# Exploring a minibinder for a Mitsuokella DUF370 protein

The target is a DUF370 domain-containing protein from Mitsuokella, possibly one domain of it.

Target sequence: MFLHLGNDVSVRTRDIIAIYDYVGFFVKENQDNMRYFARCKAEGKVWRTTASMDLVKSIVITADRVYLSGISTMTLKDRTRAIYDMDIGVSNDKK

Starting binder: SPLFSKELVRAMIAFLRARKAGDVAAAEEAGKEVKRLVKESAKGLRSLIVKSIRRGADDPKEKSDTIQMELVNPKTGQPVYVFLTLEQLEAMLQ

The predicted pose of the binder on its target:
């Protein structure tokens, strides 16, 4: 199953590791996050789905890439849980 | 993993396995260890506290065997959501 991140970009929900608020990822006390993001950017692993950084609301960490989305962290979290609840076997899990 | 020490990954695996086995005491101990290791983290979870830990498949409507965590930065109130499968966790130990 796939989570839509904006601008026709989608990721498999099973590839998602963590979802941060954009602001909360770059707080001063999390310098490890800043270093990690810089490394990913240098390696070409950052994918922005918005027209500008001003529109970014959330960061989605996956094994292969870091995605920047204009969709709120709360919305992405709720949709991720809903996708797990409605996985391909939902009809077989009649509940 | 940029977010998780190997000790934290092992504790998360232990939590999932204990929940799957119905071992309430082991799951509680593993959950306490996860919370401790997040608090002591020197990685991307630094300054976060765990608000909740659950196994996704303990919900009868969910089929994915995931550890799901809500963390919060107590200074800013900003949440972080973690979703990891056993397969992802095992891969992080290699």
């Amino acid at each position: 199953m796939f989570l839509h991140l904006g601008n026709d970009v989608s990721v498999r929900t099973r590839d998602i590791i963590a979802i941060y608020d954009y602001v909360g990822f770059f707080v001063k006390e999390n310098q490890d996050n800043m270093r990690y993001f810089a490394r990913c950017k240098a390696e070409g692993k950052v994918w922005r789905t918005t027209a500008s950084m001003d529109l970014v609301k959330s960061i989605v960490i996956t094994a292969d890439r870091v995605y920047l989305s204009g969709i709120s962290t709360m919305t992405l979290k709720d949709r991720t849980r809903a996708i797990y609840d409605m996985d391909i076997g939902v009809s077989n899990d009649k509940k | 993993s940029p977010l998780f020490s190997k000790e934290l990954v092992r504790a998360m695996i232990a939590f999932l396995r204990a929940r799957k086995a119905g071992d309430v005491a082991a799951a509680e101990e593993a959950g306490k260890e996860v919370k401790r290791l997040v608090k002591e983290s020197a990685k991307g979870l630094r300054s976060l506290i765990v608000k909740s830990i659950r196994r996704g498949a303990d919900d009868p409507k969910e089929k994915s065997d995931t550890i799901q965590m809500e963390l919060v930065n107590p200074k800013t109130g900003q949440p972080v959501y973690v979703f990891l499968t056993l397969e992802q966790l095992e891969a992080m130990l290699q």

All structures and binding effects here are computed, so treat them as plausible guesses rather than measurements.

## Candidate 1

Problem: Binder K61 grazes target Y84, D85 and D93, while binder Y81 pairs its backbone with target I19 and rests against T73 and K77. What does K61F/Y81E do?

Solution: It is predicted to be very harmful, leaving no reliable binding arrangement. Glutamate probably cannot replace the tyrosine's broad packing surface, though either swap could be responsible.

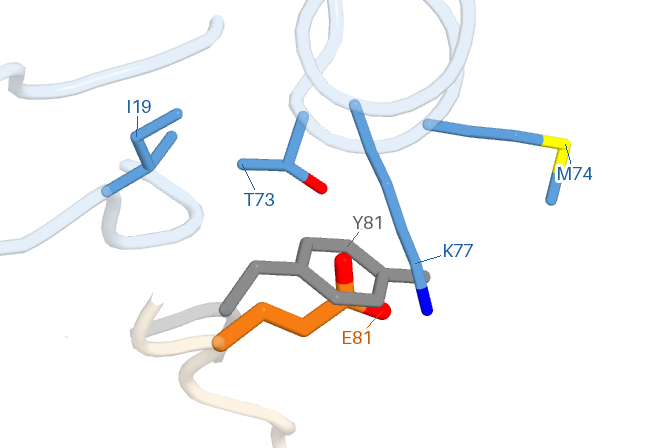
Y81E by target I19, T73, M74 and K77, with the old side chain gray, the new orange and target residues blue. Throughout, dashed lines are the polar contacts of just the one model drawn; the text counts only contacts that most of the models share.

## Candidate 2

Problem: Binder helix residue A42 brushes target D32. Binder E62 salt-bridges target R81, lies against Y84 and sits near the like-charged D85. How does A42L/E62F fare?

Solution: It comes out far behind in the prediction, with no trustworthy placement. The lost charge pair or the added bulk might explain this.

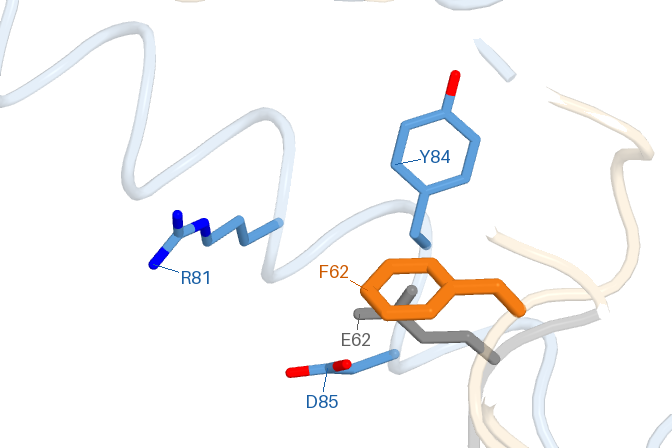
E62F near target R81, Y84 and D85.

## Candidate 3

Problem: Binder Q68, on the second strand, lightly touches target R81 and Y84. What follows from Q68H?

Solution: The modelled interface deteriorates. Histidine finds no lasting partner, perhaps because it has less reach than glutamine in this arrangement. The starting design remains the incumbent.

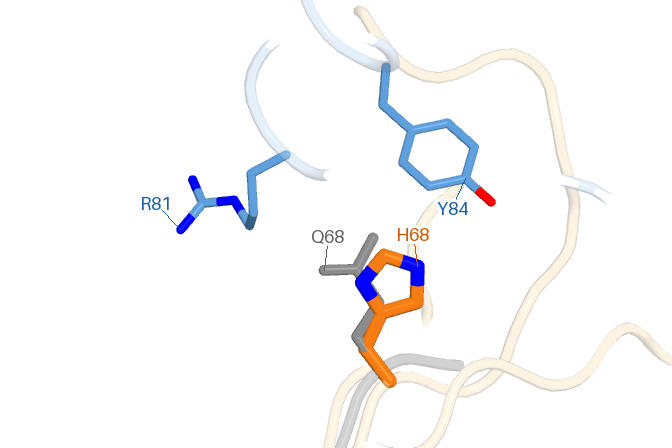
Q68H beside target R81 and Y84.

## Candidate 4

Problem: Binder loop residues K61 and K63 both skim target Y84 and nearby aspartates. What happens with K61Y/K63F?

Solution: The pair is predicted to destabilize the complex. Binder F63 meets target R14, but binder Y61 makes no steady contact and binder E62 leaves target Y84. Lysines may suit this acidic neighborhood better than rings.

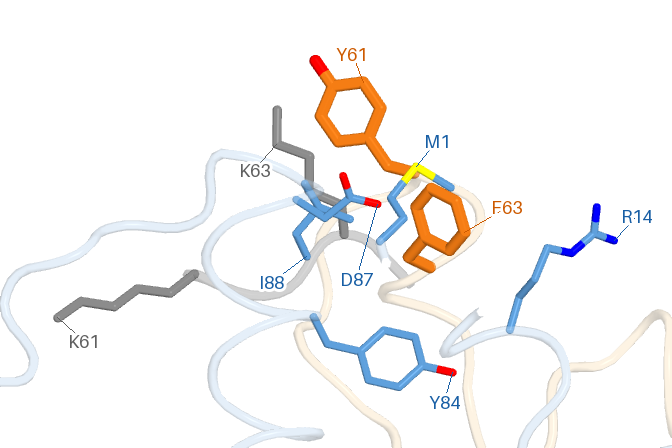
K61Y/K63F with target M1, R14, Y84, D87 and I88.

## Candidate 5

Problem: Binder R46 forms a loop salt bridge with target D32, and binder K61 grazes target Y84, D85 and D93. What is the effect of R46Y/K61Y?

Solution: It is predicted to be severely damaging, and the binder cannot be placed with confidence. Every setback involving binder K61 includes a second swap, so the cause stays unresolved.

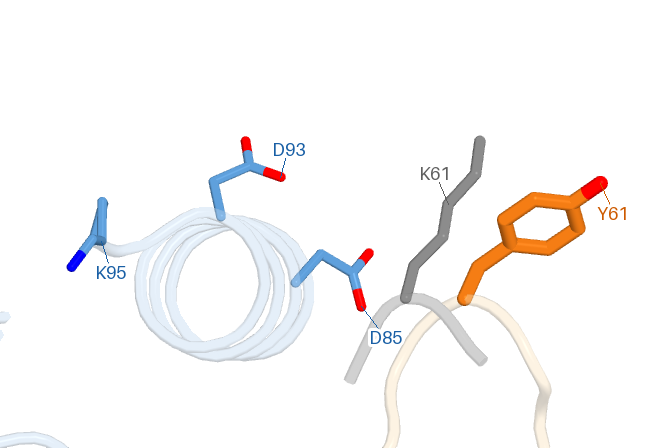
K61Y near target D85, D93 and K95.

## Candidate 6

Problem: Binder loop residue D58 has no regular target partner, and binder Q68 brushes target R81 and Y84. Where does D58P/Q68H lead?

Solution: It is predicted to be advantageous and becomes the incumbent. The binder shifts, setting its P58 against target R14 and its H68 against target Y84. Binder R55 gains backbone pairing with target D85, while binder R54 and D59 escape like-charged neighbors. Since Q68H alone fell behind, proline probably matters, perhaps by stiffening the loop, although the swaps may cooperate.

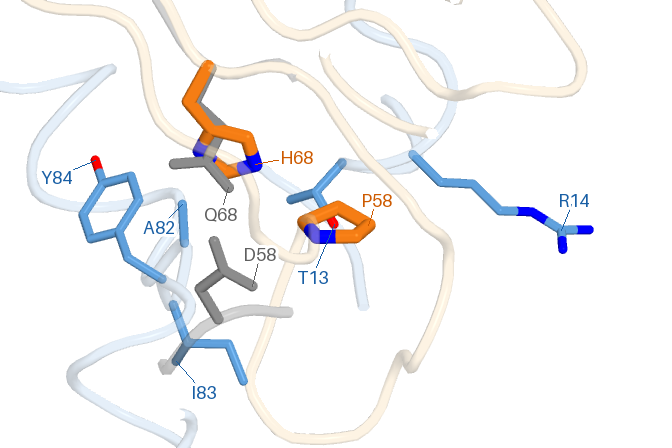
D58P/Q68H with target T13, R14, A82, I83 and Y84.

## Candidate 7

Problem: Binder F4, near the N-terminus, leans on target I17, and binder P58 on target R14. How does F4L/P58D compare with the incumbent?

Solution: The prediction puts it far behind, without a dependable binding arrangement. Restoring aspartate may loosen the loop, but the smaller leucine could also contribute.

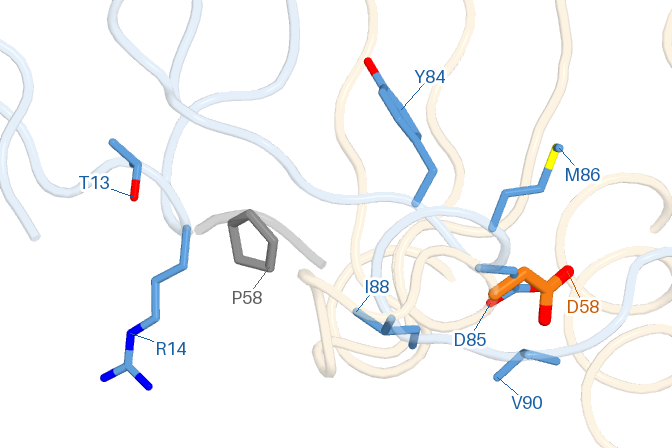
P58D with target T13, R14, Y84, D85, M86, I88 and V90.

## Candidate 8

Problem: Binder H68 touches target Y84. Binder F83, on the third strand, covers target I16 and I19 and pairs its backbone with I17. What comes of H68Y/F83L?

Solution: It is predicted to be harmful. Binder Y68 moves to target K77 and I83, while binder L83 keeps the backbone pairing and touches target I19 and I83. Binder R55 loses its hold on target D85, suggesting that the repacking disturbs the first strand.

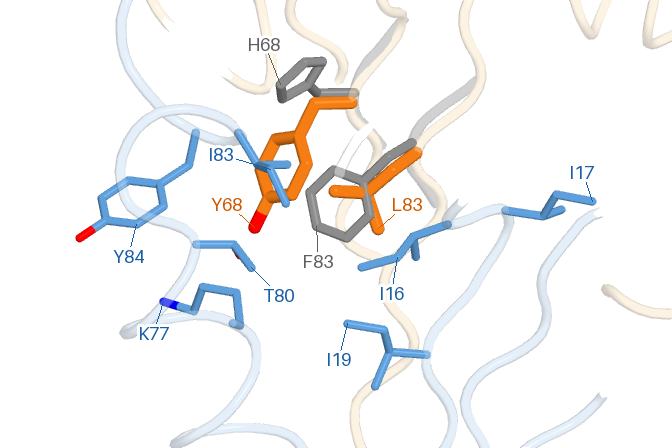
H68Y/F83L among target I16, I17, I19, K77, T80, I83 and Y84.

## Candidate 9

Problem: Binder R55, on the first strand, engages target D85 through backbone pairing, packing and a salt bridge. What does R55Y change?

Solution: The modelled interface improves, making this the incumbent. Binder Y55 pairs its backbone with target D85 and M86 and lies against M86 and I88. The binder shifts, bringing its F15 onto target I88 and its K35 onto G89, while its L3 and F4 lose contacts. Covering this hydrophobic stretch seems worth more than the salt bridge.

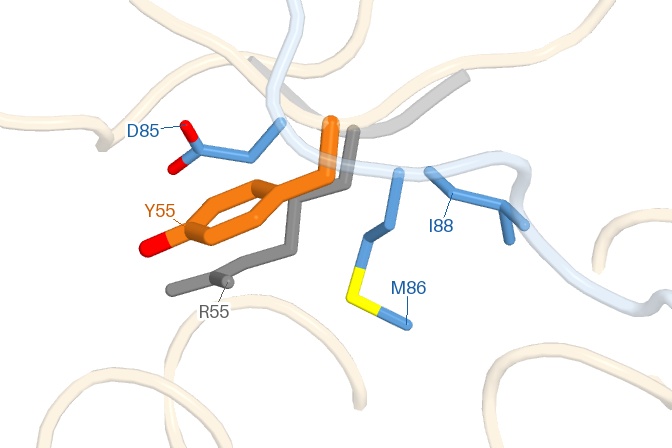
R55Y alongside target D85, M86 and I88.

## Candidate 10

Problem: Binder I67, on the second strand, sits against target I88. What happens when I67V shortens it?

Solution: The swap is predicted to be harmless but brings no clear gain, so it is not kept. Valine still reaches target I88, and binder D59 gains a hydrogen bond to target T13. The extra methyl group appears dispensable.

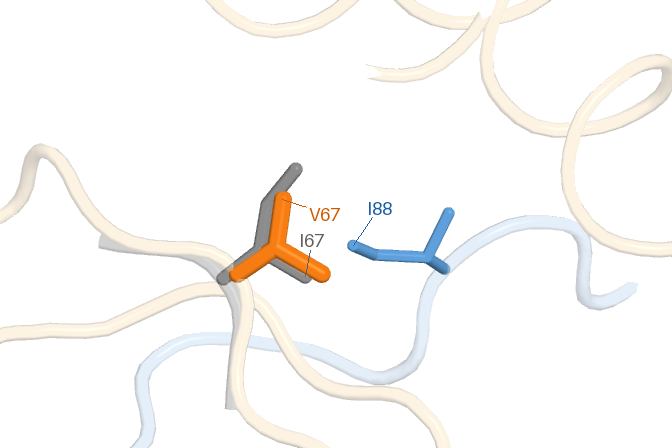
I67V next to target I88.

## Candidate 11

Problem: Binder helix residue F15 rests on target I88, while binder strand residue P79 grazes target I19, D21, T73 and M74. How does F15I/P79K perform?

Solution: It is predicted to destabilize the complex greatly. Binder K79 gains backbone hydrogen bonds to target D21, but binder I15 hardly reaches target I88, and binder K35 leaves target G89. Thinner hydrophobic coverage is a plausible cause, though losing proline may matter too.

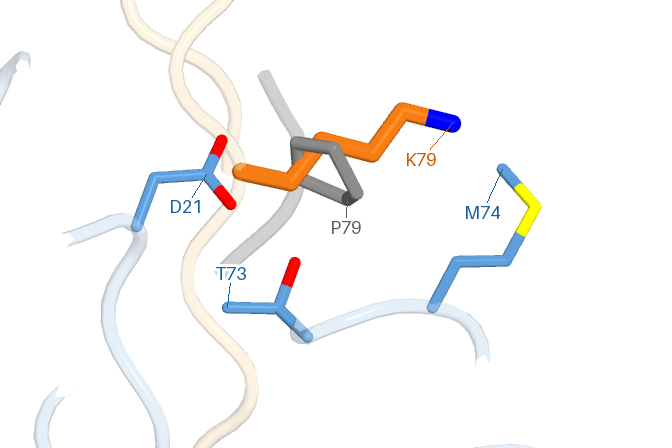
P79K near target D21, T73 and M74.

## Candidate 12

Problem: Binder P58 lies against target R14. What results from P58E?

Solution: The modelled interface deteriorates sharply. Binder E58 touches and hydrogen-bonds to target T13, while binder L48 and T76 lose target Y20 and D21, respectively. Both acidic residues tried here trail proline, suggesting that loop shape matters more than a charge complementary to target R14.

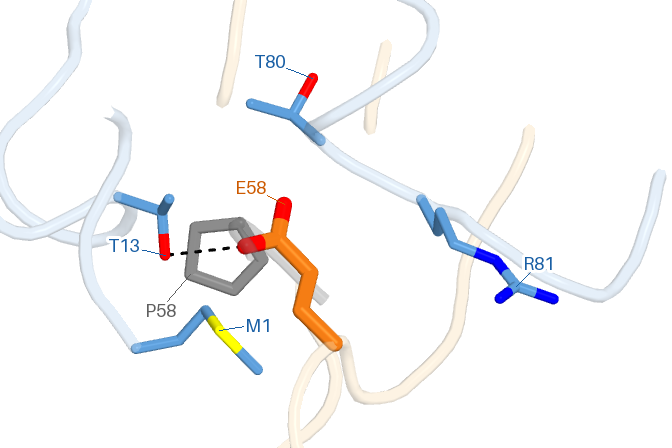
P58E with target M1, T13, T80 and R81.

## Candidate 13

Problem: Binder R46 contacts target D32 and forms a salt bridge with it. What does R46K do?

Solution: It is predicted to be tolerated, with little change, and the incumbent stays. Lysine makes no persistent target contact, so this salt bridge seems to contribute little at this stage.

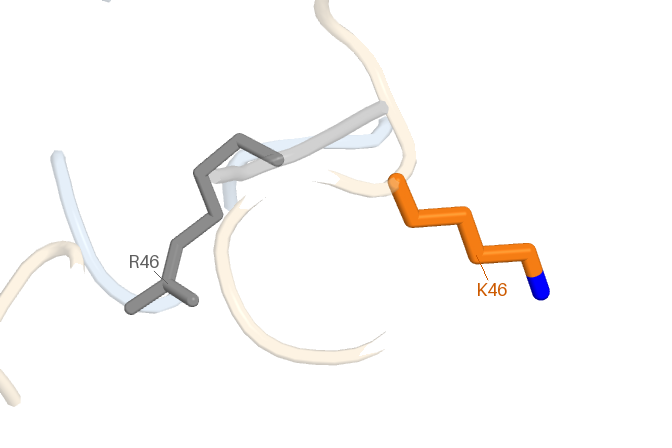
R46K, with no target residue close enough to draw.

## Candidate 14

Problem: Binder T66, on the second strand, has no steady partner, and binder V80, on the third, touches target Y20. What follows from T66K/V80N?

Solution: The pair is predicted to be helpful and takes over as incumbent. Binder K66 hydrogen-bonds to the backbone of target R14. Binder N80 keeps target Y20 and adds hydrogen bonds to D21, including its backbone. Binder I53 also gains backbone pairing with target G89. The new polar links probably secure the strands, but neither swap can be credited alone.

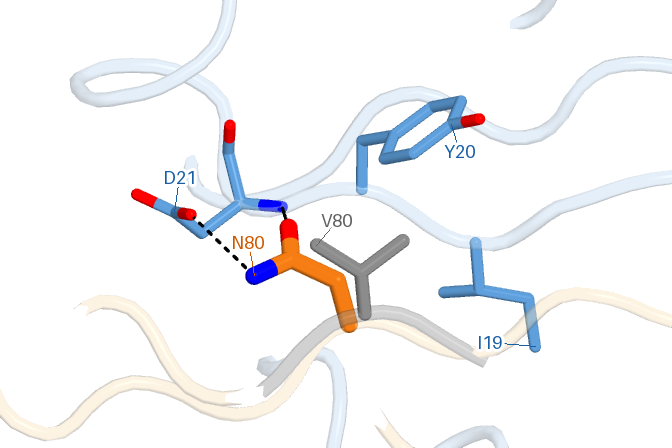
V80N beside target I19, Y20 and D21.

## Candidate 15

Problem: Binder P79 touches target M74 and hydrogen-bonds to T73 through its backbone. Binder N80 engages target Y20 and D21. How does P79K/N80V fare?

Solution: It comes out behind in the prediction. Binder K79 bonds to target D21 through its backbone, but binder V80 retains only target Y20. Binder Y81 and V82 also lose packing, so the third strand probably sits less snugly.

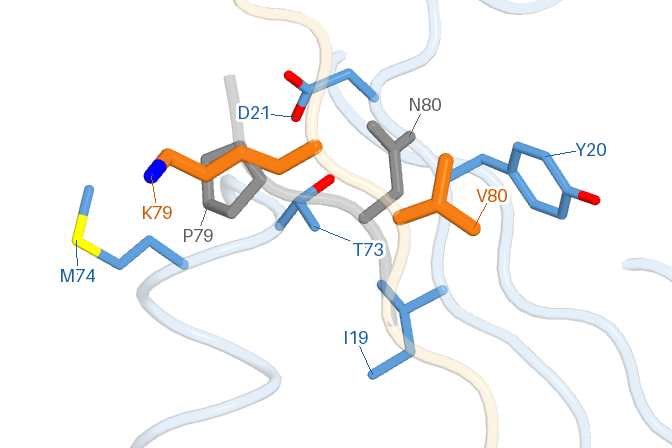
P79K/N80V with target I19, Y20, D21, T73 and M74.

## Candidate 16

Problem: Binder helix residue E28 has no lasting target contact, while binder N80 touches target Y20 and hydrogen-bonds to D21. What is the effect of E28K/N80V?

Solution: It is predicted to be highly damaging. Binder K28 finds no partner, and binder V80 cannot keep the side-chain hydrogen bonding. The binder shifts, regaining N-terminal contacts but losing several with target M86 and I88. Asparagine may help fix the orientation, though the charge reversal could act indirectly.

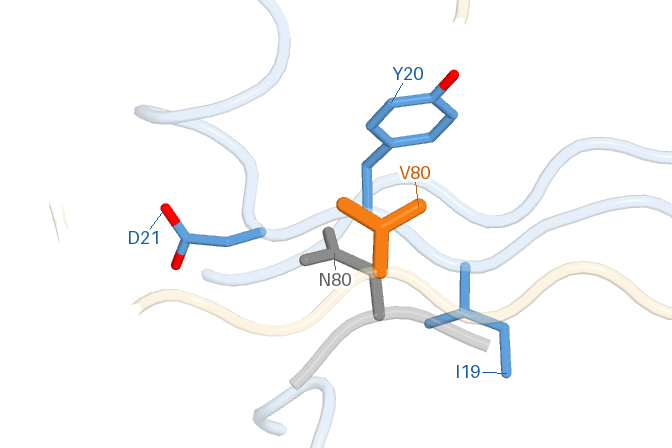
N80V near target I19, Y20 and D21.

## What the target wants

The best design is candidate 14, carrying R55Y/D58P/T66K/Q68H/V80N. It comes out far ahead of the start in the prediction, with a confidently modelled interface.

Final binder: SPLFSKELVRAMIAFLRARKAGDVAAAEEAGKEVKRLVKESAKGLRSLIVKSIRYGAPDPKEKSDKIHMELVNPKTGQPNYVFLTLEQLEAMLQ

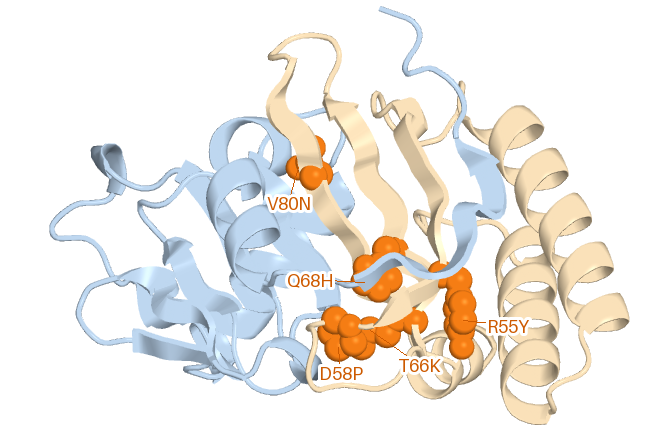
The final complex, with the target pale blue, the binder pale orange and changed side chains as orange spheres.

The predictions favor backbone pairing along two stretches of the target. Binder K51, I53, Y55 and A57 pair within target I83 to S91, while binder Y81 and F83 pair with target I19 and I17.

They also favor hydrophobic cover for target M86 and I88, supplied by binder Y55, F15, V34 and I53. The rings of binder Y81 and F83 cover target I19 and K77, and binder H68 meets target Y84. Proline suits binder position 58. Polar side chains at binder positions 66 and 80, tested together, offer hydrogen bonds to target R14 and D21. Binder positions 46 and 67 tolerate conservative swaps.

The modelled results argue against an acidic residue at binder position 58. On evidence from paired swaps only, they also discourage replacing the rings at binder positions 15, 81 and 83, putting aromatics in the binder's 61–63 loop, and losing binder P79 or N80.